# An antibody Fv against a Priestia MerR family regulator

The binder covered a mixed surface on a MerR family transcriptional regulator from Priestia. Its light chain lay over tyrosine-bearing loop and strand segments and reached an acidic helix, while its heavy chain crossed strands where hydrophobic side chains sat among aspartates. All structures and binding outcomes here were predicted by computation, with no affinity measurements behind them.

Target sequence: MNTVNQFIDVSYHREKDGFEERKKVAKSIMDKELYEQFYPSEKFVYGDSYASVPNDLQLYVQQYDGGQEEVEVIAEFTNHLVIKDENVDDQTHDIIKVSLRKEENKWVVYSIEE

Starting Fv: VH: QVQLQQSGPRLVRPSQTLSLTCAISGDSISSSSAAWSWIRQSPSRGLEWLGRTRYQSKWLDDYAVSVKSRITVNPDTSRNQFTLQLNSVTPEDTALYYCARNNHRLFGSYGSLDYWGQGTLVTVSS VL: QSALTQPASVSGSPGQSITISCTGTSSVAKFLSLASWYQQHPDKAPKVLLYEVIFRASGVSSRFSGSKSGNTASLTISGLQAEDQADYHCSSLAKPITLVFGGGTKLTVL

Here is the predicted structure of the unmutated complex.
């Protein structure tokens, strides 16, 4: 559950402040292929006035058959697009399925589905 | 797979209303993670986004300034489809019309147009 | 006059890299962080390549990459191939929260 909270933060929180810290965390909790999909650039390429912020996260764990080292979690959240110079705060409601597997005694996110 | 299937007349007379339908399979029109857009393409203007409808606890619409006075995009939840109505057409409204899904995934409403219908060439002529 | 300006055409030889620019007016430039790129082959609907400047759509080759500098977003195609010959369109937000497209660029592979 902590890994999915971190995943939503580092994948859907786009802001100049904290970019390098979120990138470091993302690299530690995602498999390589997924990480490269979310972080294709080493630098933050957006302007200072831009932020996208996930809020109101709810998690729903799907039943698993026991003994498996994979789990699926449904994440429901509200995403806020903020453009400070233009007084924009546009909200969308998002629901995604997050797939995790256990690698070397830790949970790693390897896939999402909308 | 999300698929968008367009239908509607291909010839419309000046001053009439252009009306097109886009049927959705593989997704729900009331999905909060998507918006549903109409785009047109002509040699003189290229691609032109016209407007969209989206469900965020209620139905919201956004329209391009150039057509705002003449356009309506209507959802039909019972048939899982949405329509374009463009009033008072002139020959300048002749174009290839597309419907498309606007994916909100990373920046909400401002993502990509990731699934497109097949296109409908509409001619406005007497 | 479009709020997003693209060159009308560009050309390149197989194996080369080419870059297509998309320059916004000052009123649109603030929104170029949400720029998207589409590929369109003749008689086909556009297909999304990139969104939000740098993110590749699912199934899109890593030969396609994006960048932004100032008022200009750019699409770069490396290792140019014959099938890359197509029209390329950029899009961005505009005020109010709406979408605009550039005029399109015809890429010819020689």
């Amino acid at each position: 559950m902590n890994t999915v909270n971190q995943f939503i933060d580092v994948s859907y929180h786009r802001e100049k402040d904290g970019f390098e810290e979120r990138k470091k965390v993302a690299k530690s909790i995602m498999d390589k292929e997924l990480y490269e999909q979310f972080y294709p650039s080493e630098k933050f390429v957006y302007g200072d006035s831009y932020a996208s912020v996930p809020n109101d996260l709810q998690l729903y764990v799907q039943q698993y058959d026991g003994g498996q080292e994979e789990v699926e979690v449904i994440a429901e959240f509200t995403n806020h697009l903020v453009i400070k110079d233009e007084n924009v705060d546009d909200q969308t409601h998002d629901i995604i399925k997050v797939s995790l597997r256990k690698e070397e005694n830790k949970w790693v996110v390897y896939s999402i589905e909308e | 797979q999300v698929q968008l299937q367009q239908s509607g007349p291909r010839l419309v007379r000046p001053s009439q209303t252009l009306s097109l339908t886009c049927a959705i399979s593989g997704d729900s029109i009331s999905s909060s993670s998507a918006a549903w857009s109409w785009i047109r393409q002509s040699p003189s203007r290229g691609l032109e986004w016209l407007g969209r409808t989206r469900y965020q606890s209620k139905w919201l619409d956004d329209y391009a300034v150039s057509v705002k006075s003449r356009i309506t995009v209507n959802p039909d939840t019972s048939r899982n489809q949405f329509t374009l109505q463009l009033n008072s057409v002139t020959p300048e409204d002749t174009a290839l019309y597309y419907c498309a899904r606007n994916n909100h995934r990373l920046f909400g409403s401002y993502g990509s147009l990731d699934y497109w219908g097949q296109g409908t060439l509409v001619t406005v002529s007497s | 006059q479009s709020a997003l300006t693209q060159p009308a055409s560009v050309s390149g030889s197989p194996g080369q890299s080419i870059t297509i620019s998309c320059t916004g007016t000052s009123s649109v430039a603030k929104f170029l962080s949400l720029a998207s790129w589409y590929q369109q082959h003749p008689d086909k609907a556009p297909k999304v390549l990139l969104y939000e400047v740098i993110f590749r759509a699912s199934g899109v080759s890593s030969r396609f990459s994006g960048s932004k500098s100032g008022n200009t977003a750019s699409l770069t195609i490396s290792g140019l191939q014959a099938e890359d010959q197509a029209d390329y369109h950029c899009s961005s937000l505009a005020k109010p929260i709406t979408l605009v497209f550039g005029g399109g660029t015809k890429l010819t592979v020689l």

Binder residues carry H: for the heavy chain or L: for the light, and target residues have no prefix. Numbering is sequential along each chain. Each variant was built on the best design so far, the incumbent, and compared with it.

## CDR-L1 and the strand face

The first variant changed L:Ser33 to Phe in CDR-L1, where serine had rested against Tyr46 and Tyr50. Following this replacement, the complex showed impaired predicted binding. No reliable pose emerged, but a phenyl ring was probably too bulky for the space beside the tyrosines.

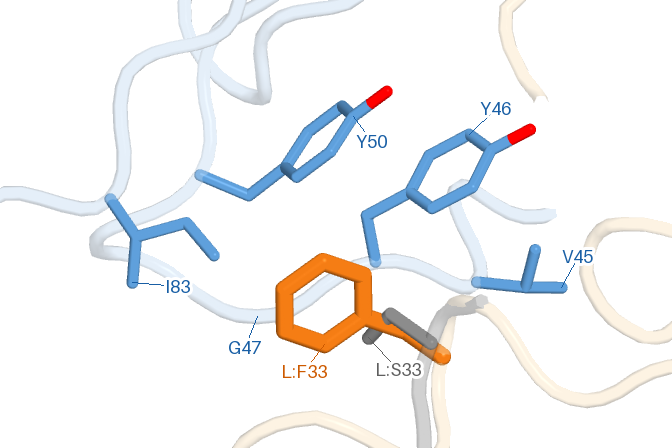
L:Ser33 to Phe beside Tyr46 and Tyr50, with the old side chain gray, the new one orange and target residues blue. Here and below, any dashes link polar atoms that lie close in one sampled model; some don't hold up in repeat predictions, and the text doesn't count them.

L:Ser33 to Phe was then combined with H:Arg54 to Asn and H:Gln56 to Asn in CDR-H2. The arginine had formed a salt bridge with Asp90, and the glutamine had touched Thr92. Against the incumbent, predicted binding was weaker. The binder could not be placed confidently, and the phenylalanine alone might have accounted for the loss.

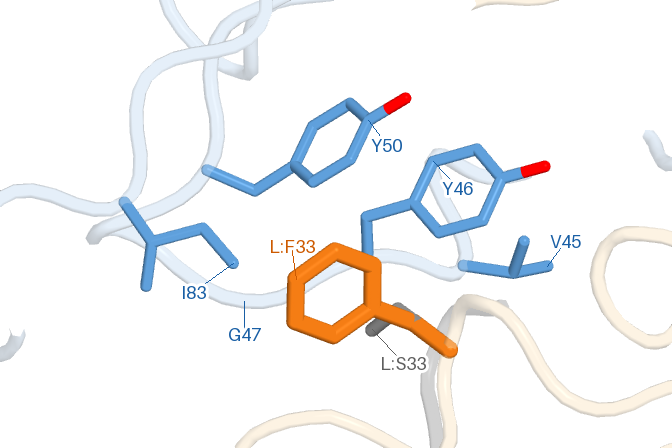
L:Ser33 to Phe among Tyr46, Gly47, Tyr50 and Ile83.

The next variant joined H:Ser33 to Val, at a site without steady contacts, with H:Arg54 to Ser and L:Ile97 to Leu, which replaced partners of Asp90 and Val88 respectively. It was predicted to associate about as readily as the incumbent and was not kept. The pose shifted, and none of the new residues held a contact. A new hydrogen bond from L:Glu52 to Tyr50 may have partly compensated.

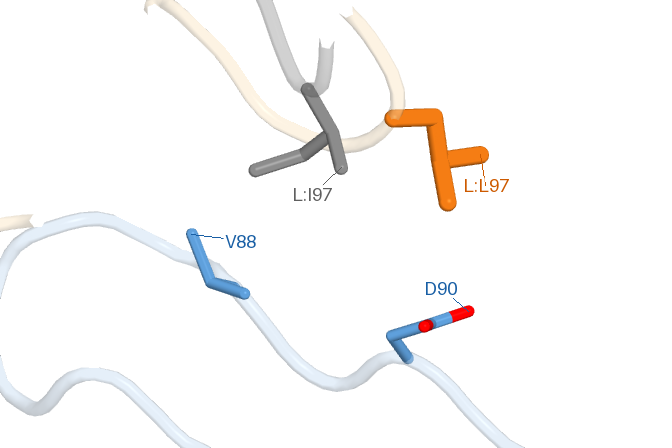
L:Ile97 to Leu near Val88 and Asp90.

In CDR-H3, H:His104 to Asn altered a residue lying against Thr92. Following the replacement, modelled binding was essentially unchanged, and histidine stayed. A few contacts elsewhere lapsed, but asparagine still met Thr92, suggesting that this contact needed no ring.

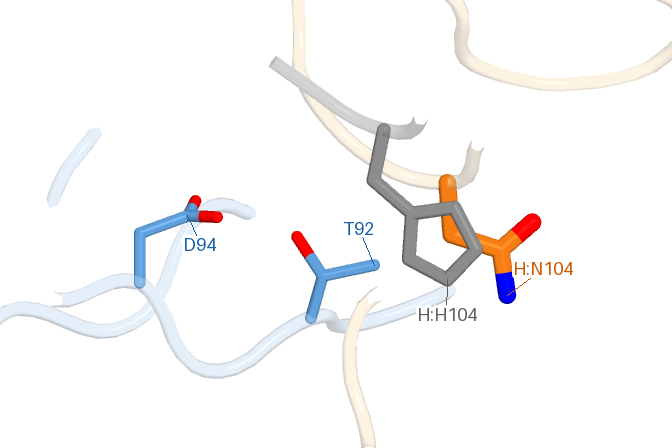
H:His104 to Asn near Thr92 and Asp94.

## CDR-H3, CDR-L2 and the aromatic patch

H:Tyr110 to Gly removed a ring that had contacted Leu81 and hydrogen-bonded to Asp90. With it came L:Glu52 to Arg, beside Tyr46, and L:Ile54 to Val, over Pro40 and Val45. Relative to the incumbent, computed binding was weaker. No dependable pose was found, and either the lost ring or the reversed charge could have been responsible.

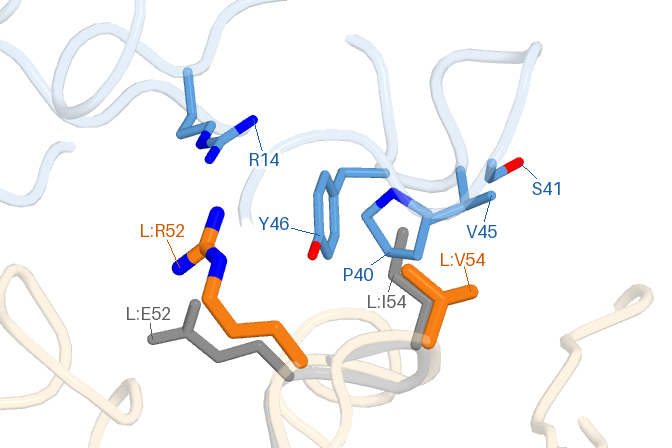
L:Ile54 to Val and L:Glu52 to Arg, laid onto the earlier pose near Arg14, Pro40 and Tyr46.

H:Leu106 to Phe changed a residue that had touched Tyr12 and Phe38 and made a backbone hydrogen bond to Ser52. It was accompanied by H:Ser33 to Asn, at an unengaged site, and L:Ile97 to Phe, on Val88. This variant was predicted to associate more readily and became the incumbent. H:Phe106 traded the Ser52 bond for contact with Arg14, L:Phe97 kept Val88, and H:Asn33 grazed His93 and Asp94. The larger side chains plausibly filled the interface better, though no replacement was tested alone.

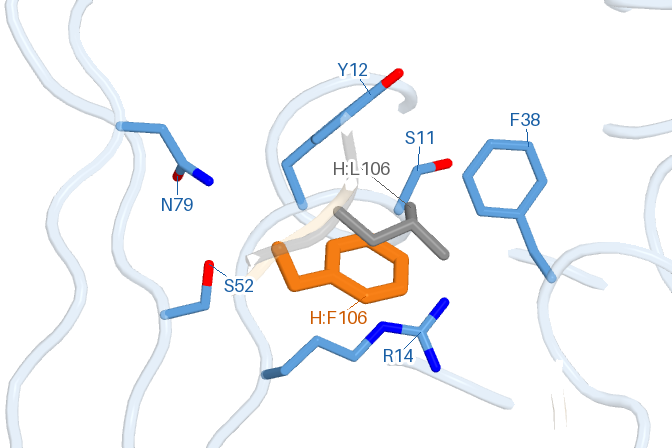
H:Leu106 to Phe among Tyr12, Arg14 and Phe38.

L:Glu52 to Ile exchanged the CDR-L2 carboxylate beside Tyr46 for a branched hydrocarbon. Following this replacement, predicted binding was severely impaired. The complex had no trustworthy pose, but an acid may have suited surroundings that included tyrosine hydroxyls and the positive Arg14.

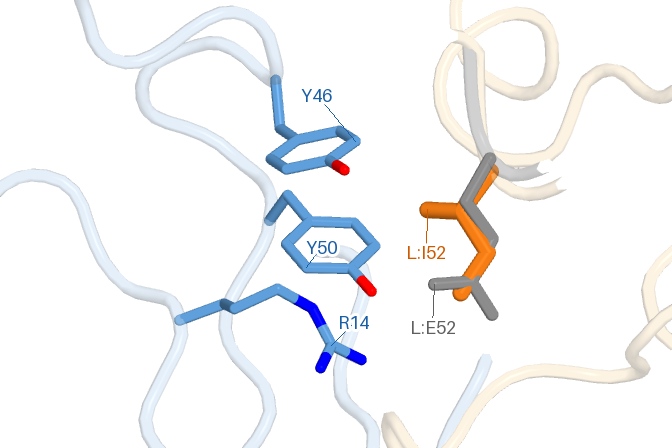
L:Glu52 to Ile near Arg14, Tyr46 and Tyr50.

H:Gln56 to His, H:Phe107 to Val and L:Phe55 to Asp came together. H:Gln56 had brushed Gln91, H:Phe107 had covered Tyr46, Tyr50 and Leu81, and L:Phe55 had lain against Arg14, Phe38 and Pro40. The variant was expected to associate less readily than the incumbent. H:His56 hydrogen-bonded to the Gln91 backbone and L:Asp55 to Tyr46, while H:Val107 met Ser52 and Leu81. The new polar contacts apparently did not repay the loss of two aromatic rings.

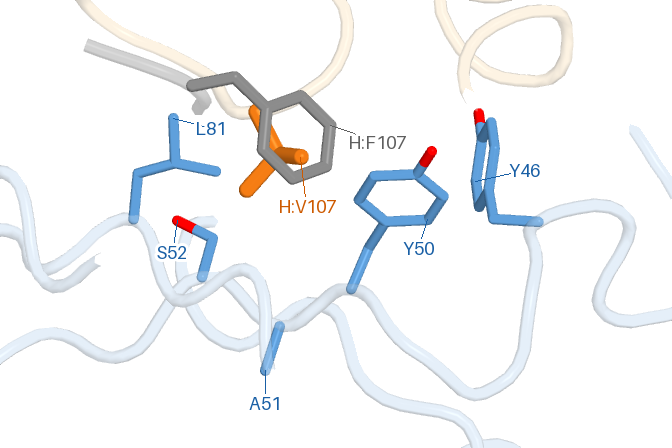
H:Phe107 to Val near Tyr46, Tyr50, Ser52 and Leu81.

Another variant carried H:Ser32 to Arg, H:Gln56 to Ser and L:Phe55 to Leu. The old serine had hydrogen-bonded to the His93 backbone, the glutamine had skimmed Gln91, and the ring had covered Arg14, Phe38 and Pro40. Compared with the incumbent, modelled binding was weaker. Without a settled pose, the cause remained unclear.

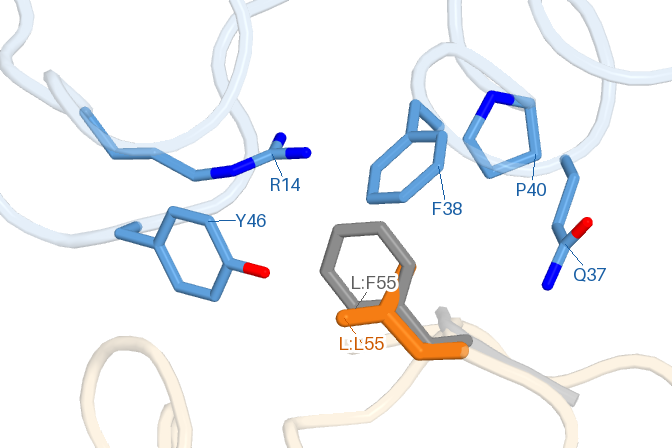
L:Phe55 to Leu beside Arg14, Phe38 and Pro40.

H:Asn33 to Arg, H:Gln56 to Gly and H:Gly108 to Glu altered residues with only glancing contacts: the first with His93 and Asp94, the second with Gln91 and the third with Leu81. The variant was predicted to associate far less readily. No credible pose resulted, and such slight contacts did not explain the drop. Possibly CDR-H3 needed the glycine's compactness or flexibility.

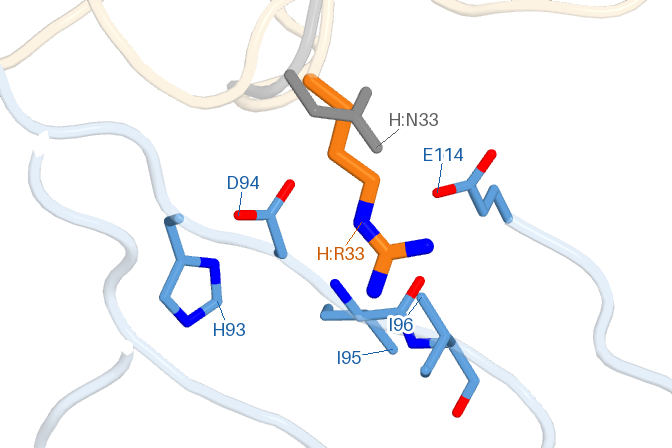
H:Asn33 to Arg, laid onto the earlier pose near His93 and Asp94.

H:Arg105 to Leu removed the salt-bridge partner of Glu114. Alongside it, H:Phe106 to Val and L:Phe55 to Ile replaced rings that had shared Arg14 and Phe38. Following these replacements, computed binding was greatly impaired. The binder's placement was uncertain, and losing a charge pair and aromatic packing together was a likely cause of the decline.

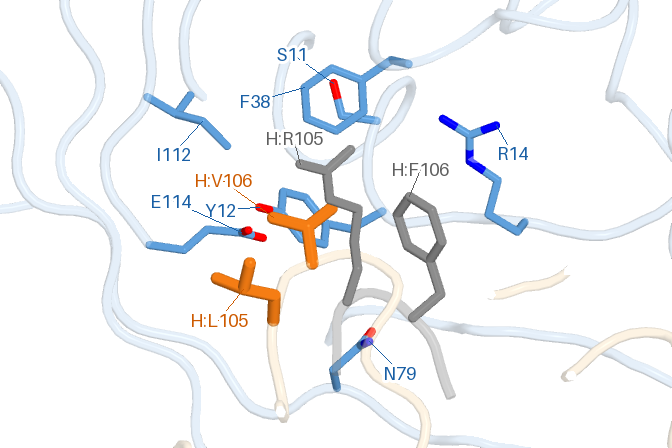
H:Phe106 to Val and H:Arg105 to Leu, laid onto the earlier pose near Tyr12, Phe38 and Glu114.

## The light chain along the Pro40–Tyr50 stretch

L:Ile54 to Tyr changed a residue nestled against Pro40, Ser41 and Val45. Against the incumbent, predicted binding was far weaker. No convincing pose was obtained, and this target loop probably left too little room for a phenol ring.

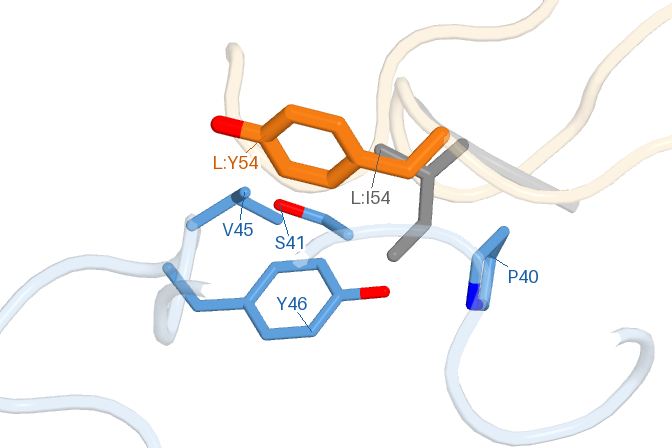
L:Ile54 to Tyr, laid onto the earlier pose near Pro40, Ser41 and Val45.

L:Ser33 to Gly removed a side chain that by then touched Tyr46 and hydrogen-bonded to the Gly47 backbone. The variant was predicted to associate more readily and became the incumbent. The glycine backbone hydrogen-bonded to Tyr50, and L:Lys30 gained a salt bridge with Asp85. Together with the phenylalanine result, this suggested that a smaller residue let CDR-L1 settle closer.

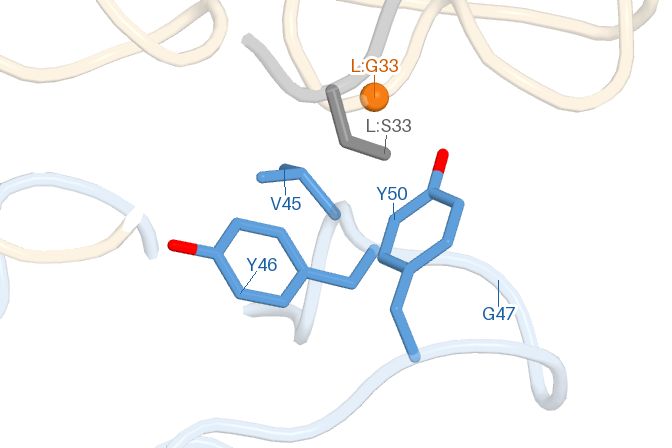
L:Ser33 to Gly beside Tyr46, Gly47 and Tyr50.

## The acidic edges and their neighbours

H:Ser32 to Tyr, L:Leu34 to Ile and L:Pro96 to Lys were made together. The serine had grazed Thr92 and His93, the leucine had touched Tyr50, and the proline had rested on Glu86 and Val88. Following these replacements, modelled binding was sharply impaired. H:Tyr32 reached His93 and Ile95, and L:Ile34 kept Tyr50, but L:Lys96 found no steady partner and L:Lys30 lost Asp85. Disruption along the acidic helix may have outweighed the added packing.

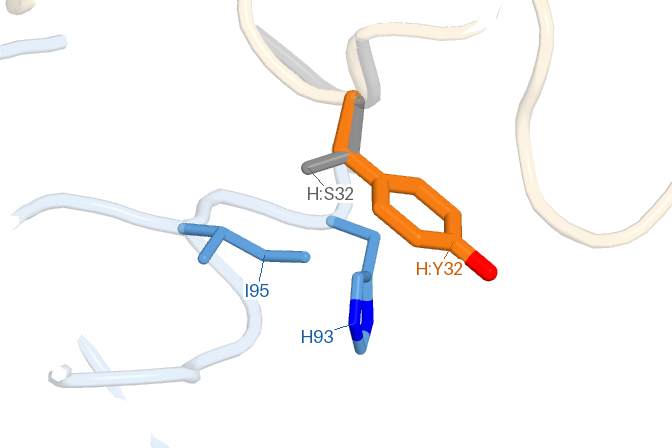
H:Ser32 to Tyr near His93 and Ile95, with the old binder laid onto the new pose.

H:Asn33 to Thr changed a residue loosely touching Thr92, His93 and Asp94. It came with L:Phe31 to Tyr, on Ile83, and L:Phe55 to Lys, on Phe38 and Pro40. Versus the incumbent, expected binding was much weaker. The pose was unresolved, though a charge on that nonpolar patch was a plausible liability.

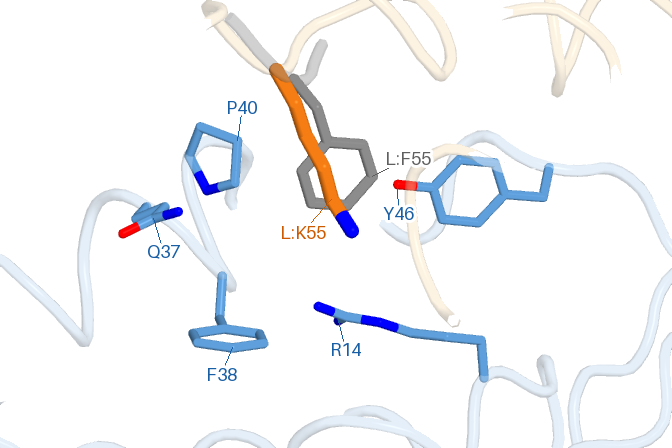
L:Phe55 to Lys near Arg14, Phe38 and Pro40.

L:Lys30 to Phe replaced the residue bridging Asp85 and Glu86, L:Phe55 to Ser took the ring off Phe38 and Pro40, and L:Leu93 to Ile altered a site without steady contacts. The variant was computed to associate far less readily. In a shifted pose, L:Phe30 held no contact, L:Ser55 scarcely reached Pro40, and L:Gly33 lost its bond to Tyr50. The missing charge and ring probably both mattered.

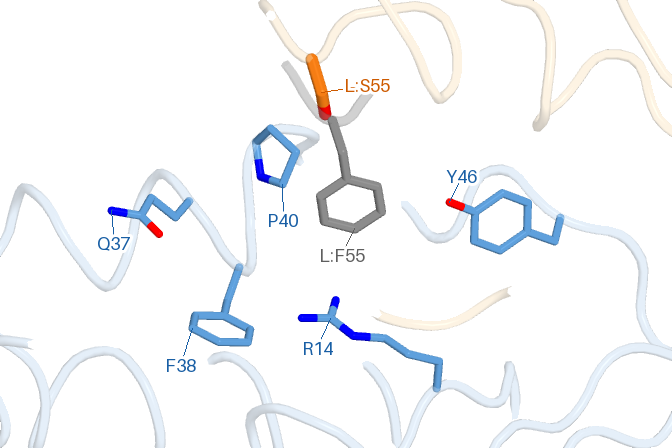
L:Phe55 to Ser near Phe38 and Pro40.

H:Phe106 to Arg, L:Ile54 to Val and L:Pro96 to Gly were combined. The ring had contacted Tyr12 and Arg14, the isoleucine Pro40, Ser41 and Val45, and the proline Glu86 and Val88. Following these replacements, predicted binding improved, and all three were kept. H:Arg106 took over the Glu114 salt bridge from H:Arg105, L:Val54 retained Pro40 and Ser41, and the L:Gly96 backbone hydrogen-bonded to Glu86. L:Phe97 gained Ile83, although H:Phe107 left Tyr46 and Tyr50. A better-seated CDR-L3 and the rearranged charge pairing may have helped, but their contributions could not be separated.

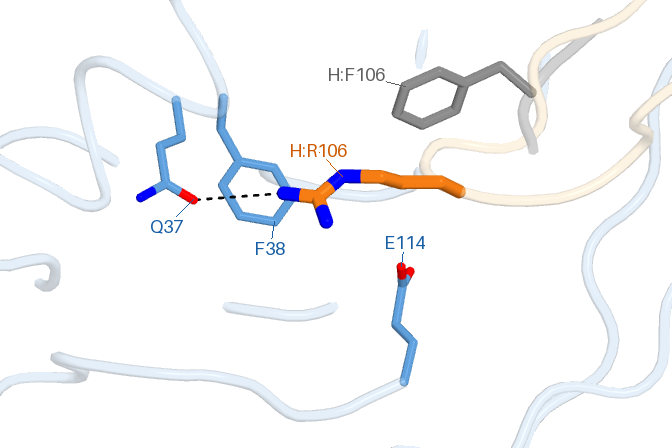
H:Phe106 to Arg near Phe38 and Glu114, with the old binder laid onto the new pose.

## The whole interface

The best design carried H:Ser33 to Asn, H:Leu106 to Arg, L:Ser33 to Gly, L:Ile54 to Val, L:Pro96 to Gly and L:Ile97 to Phe. It was predicted to bind far better than the start, with moderate confidence in its modelled interface.

Best Fv: VH: QVQLQQSGPRLVRPSQTLSLTCAISGDSISSSNAAWSWIRQSPSRGLEWLGRTRYQSKWLDDYAVSVKSRITVNPDTSRNQFTLQLNSVTPEDTALYYCARNNHRRFGSYGSLDYWGQGTLVTVSS VL: QSALTQPASVSGSPGQSITISCTGTSSVAKFLGLASWYQQHPDKAPKVLLYEVVFRASGVSSRFSGSKSGNTASLTISGLQAEDQADYHCSSLAKGFTLVFGGGTKLTVL

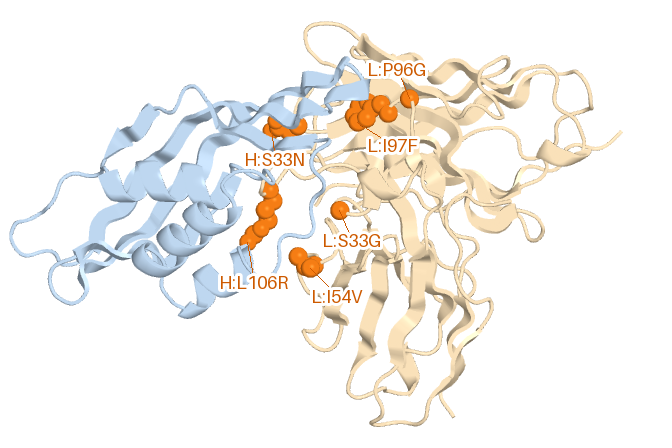
The whole final complex, with the target pale blue, the binder pale orange and side chains that differ from the start as orange spheres.

The clearest preferences came from single replacements near Tyr46. The predictions favored L:Gly33 over serine and serine over phenylalanine, L:Glu52 over isoleucine, and an aliphatic residue over tyrosine at L:54.

Evidence from combined replacements was less direct. It favored L:Phe55 on Phe38 and Pro40, since every variant lacking that ring fared worse, and supported keeping the aromatic H:Phe107 and H:Tyr110. It was also consistent with a large residue at H:106, glycine at H:108 and L:96, and L:Phe97 over Ile83 and Val88. In the best model, basic residues met the target's acids: L:Lys30 paired with Asp85, H:Arg105 with Asp94, H:Arg106 with Glu114 and H:Arg54 with Asp90, although that last pair had appeared dispensable. Overall, the predictions favored preserving aromatic cover and positive charge opposite the acidic edges, while avoiding added bulk against the Pro40–Tyr50 stretch.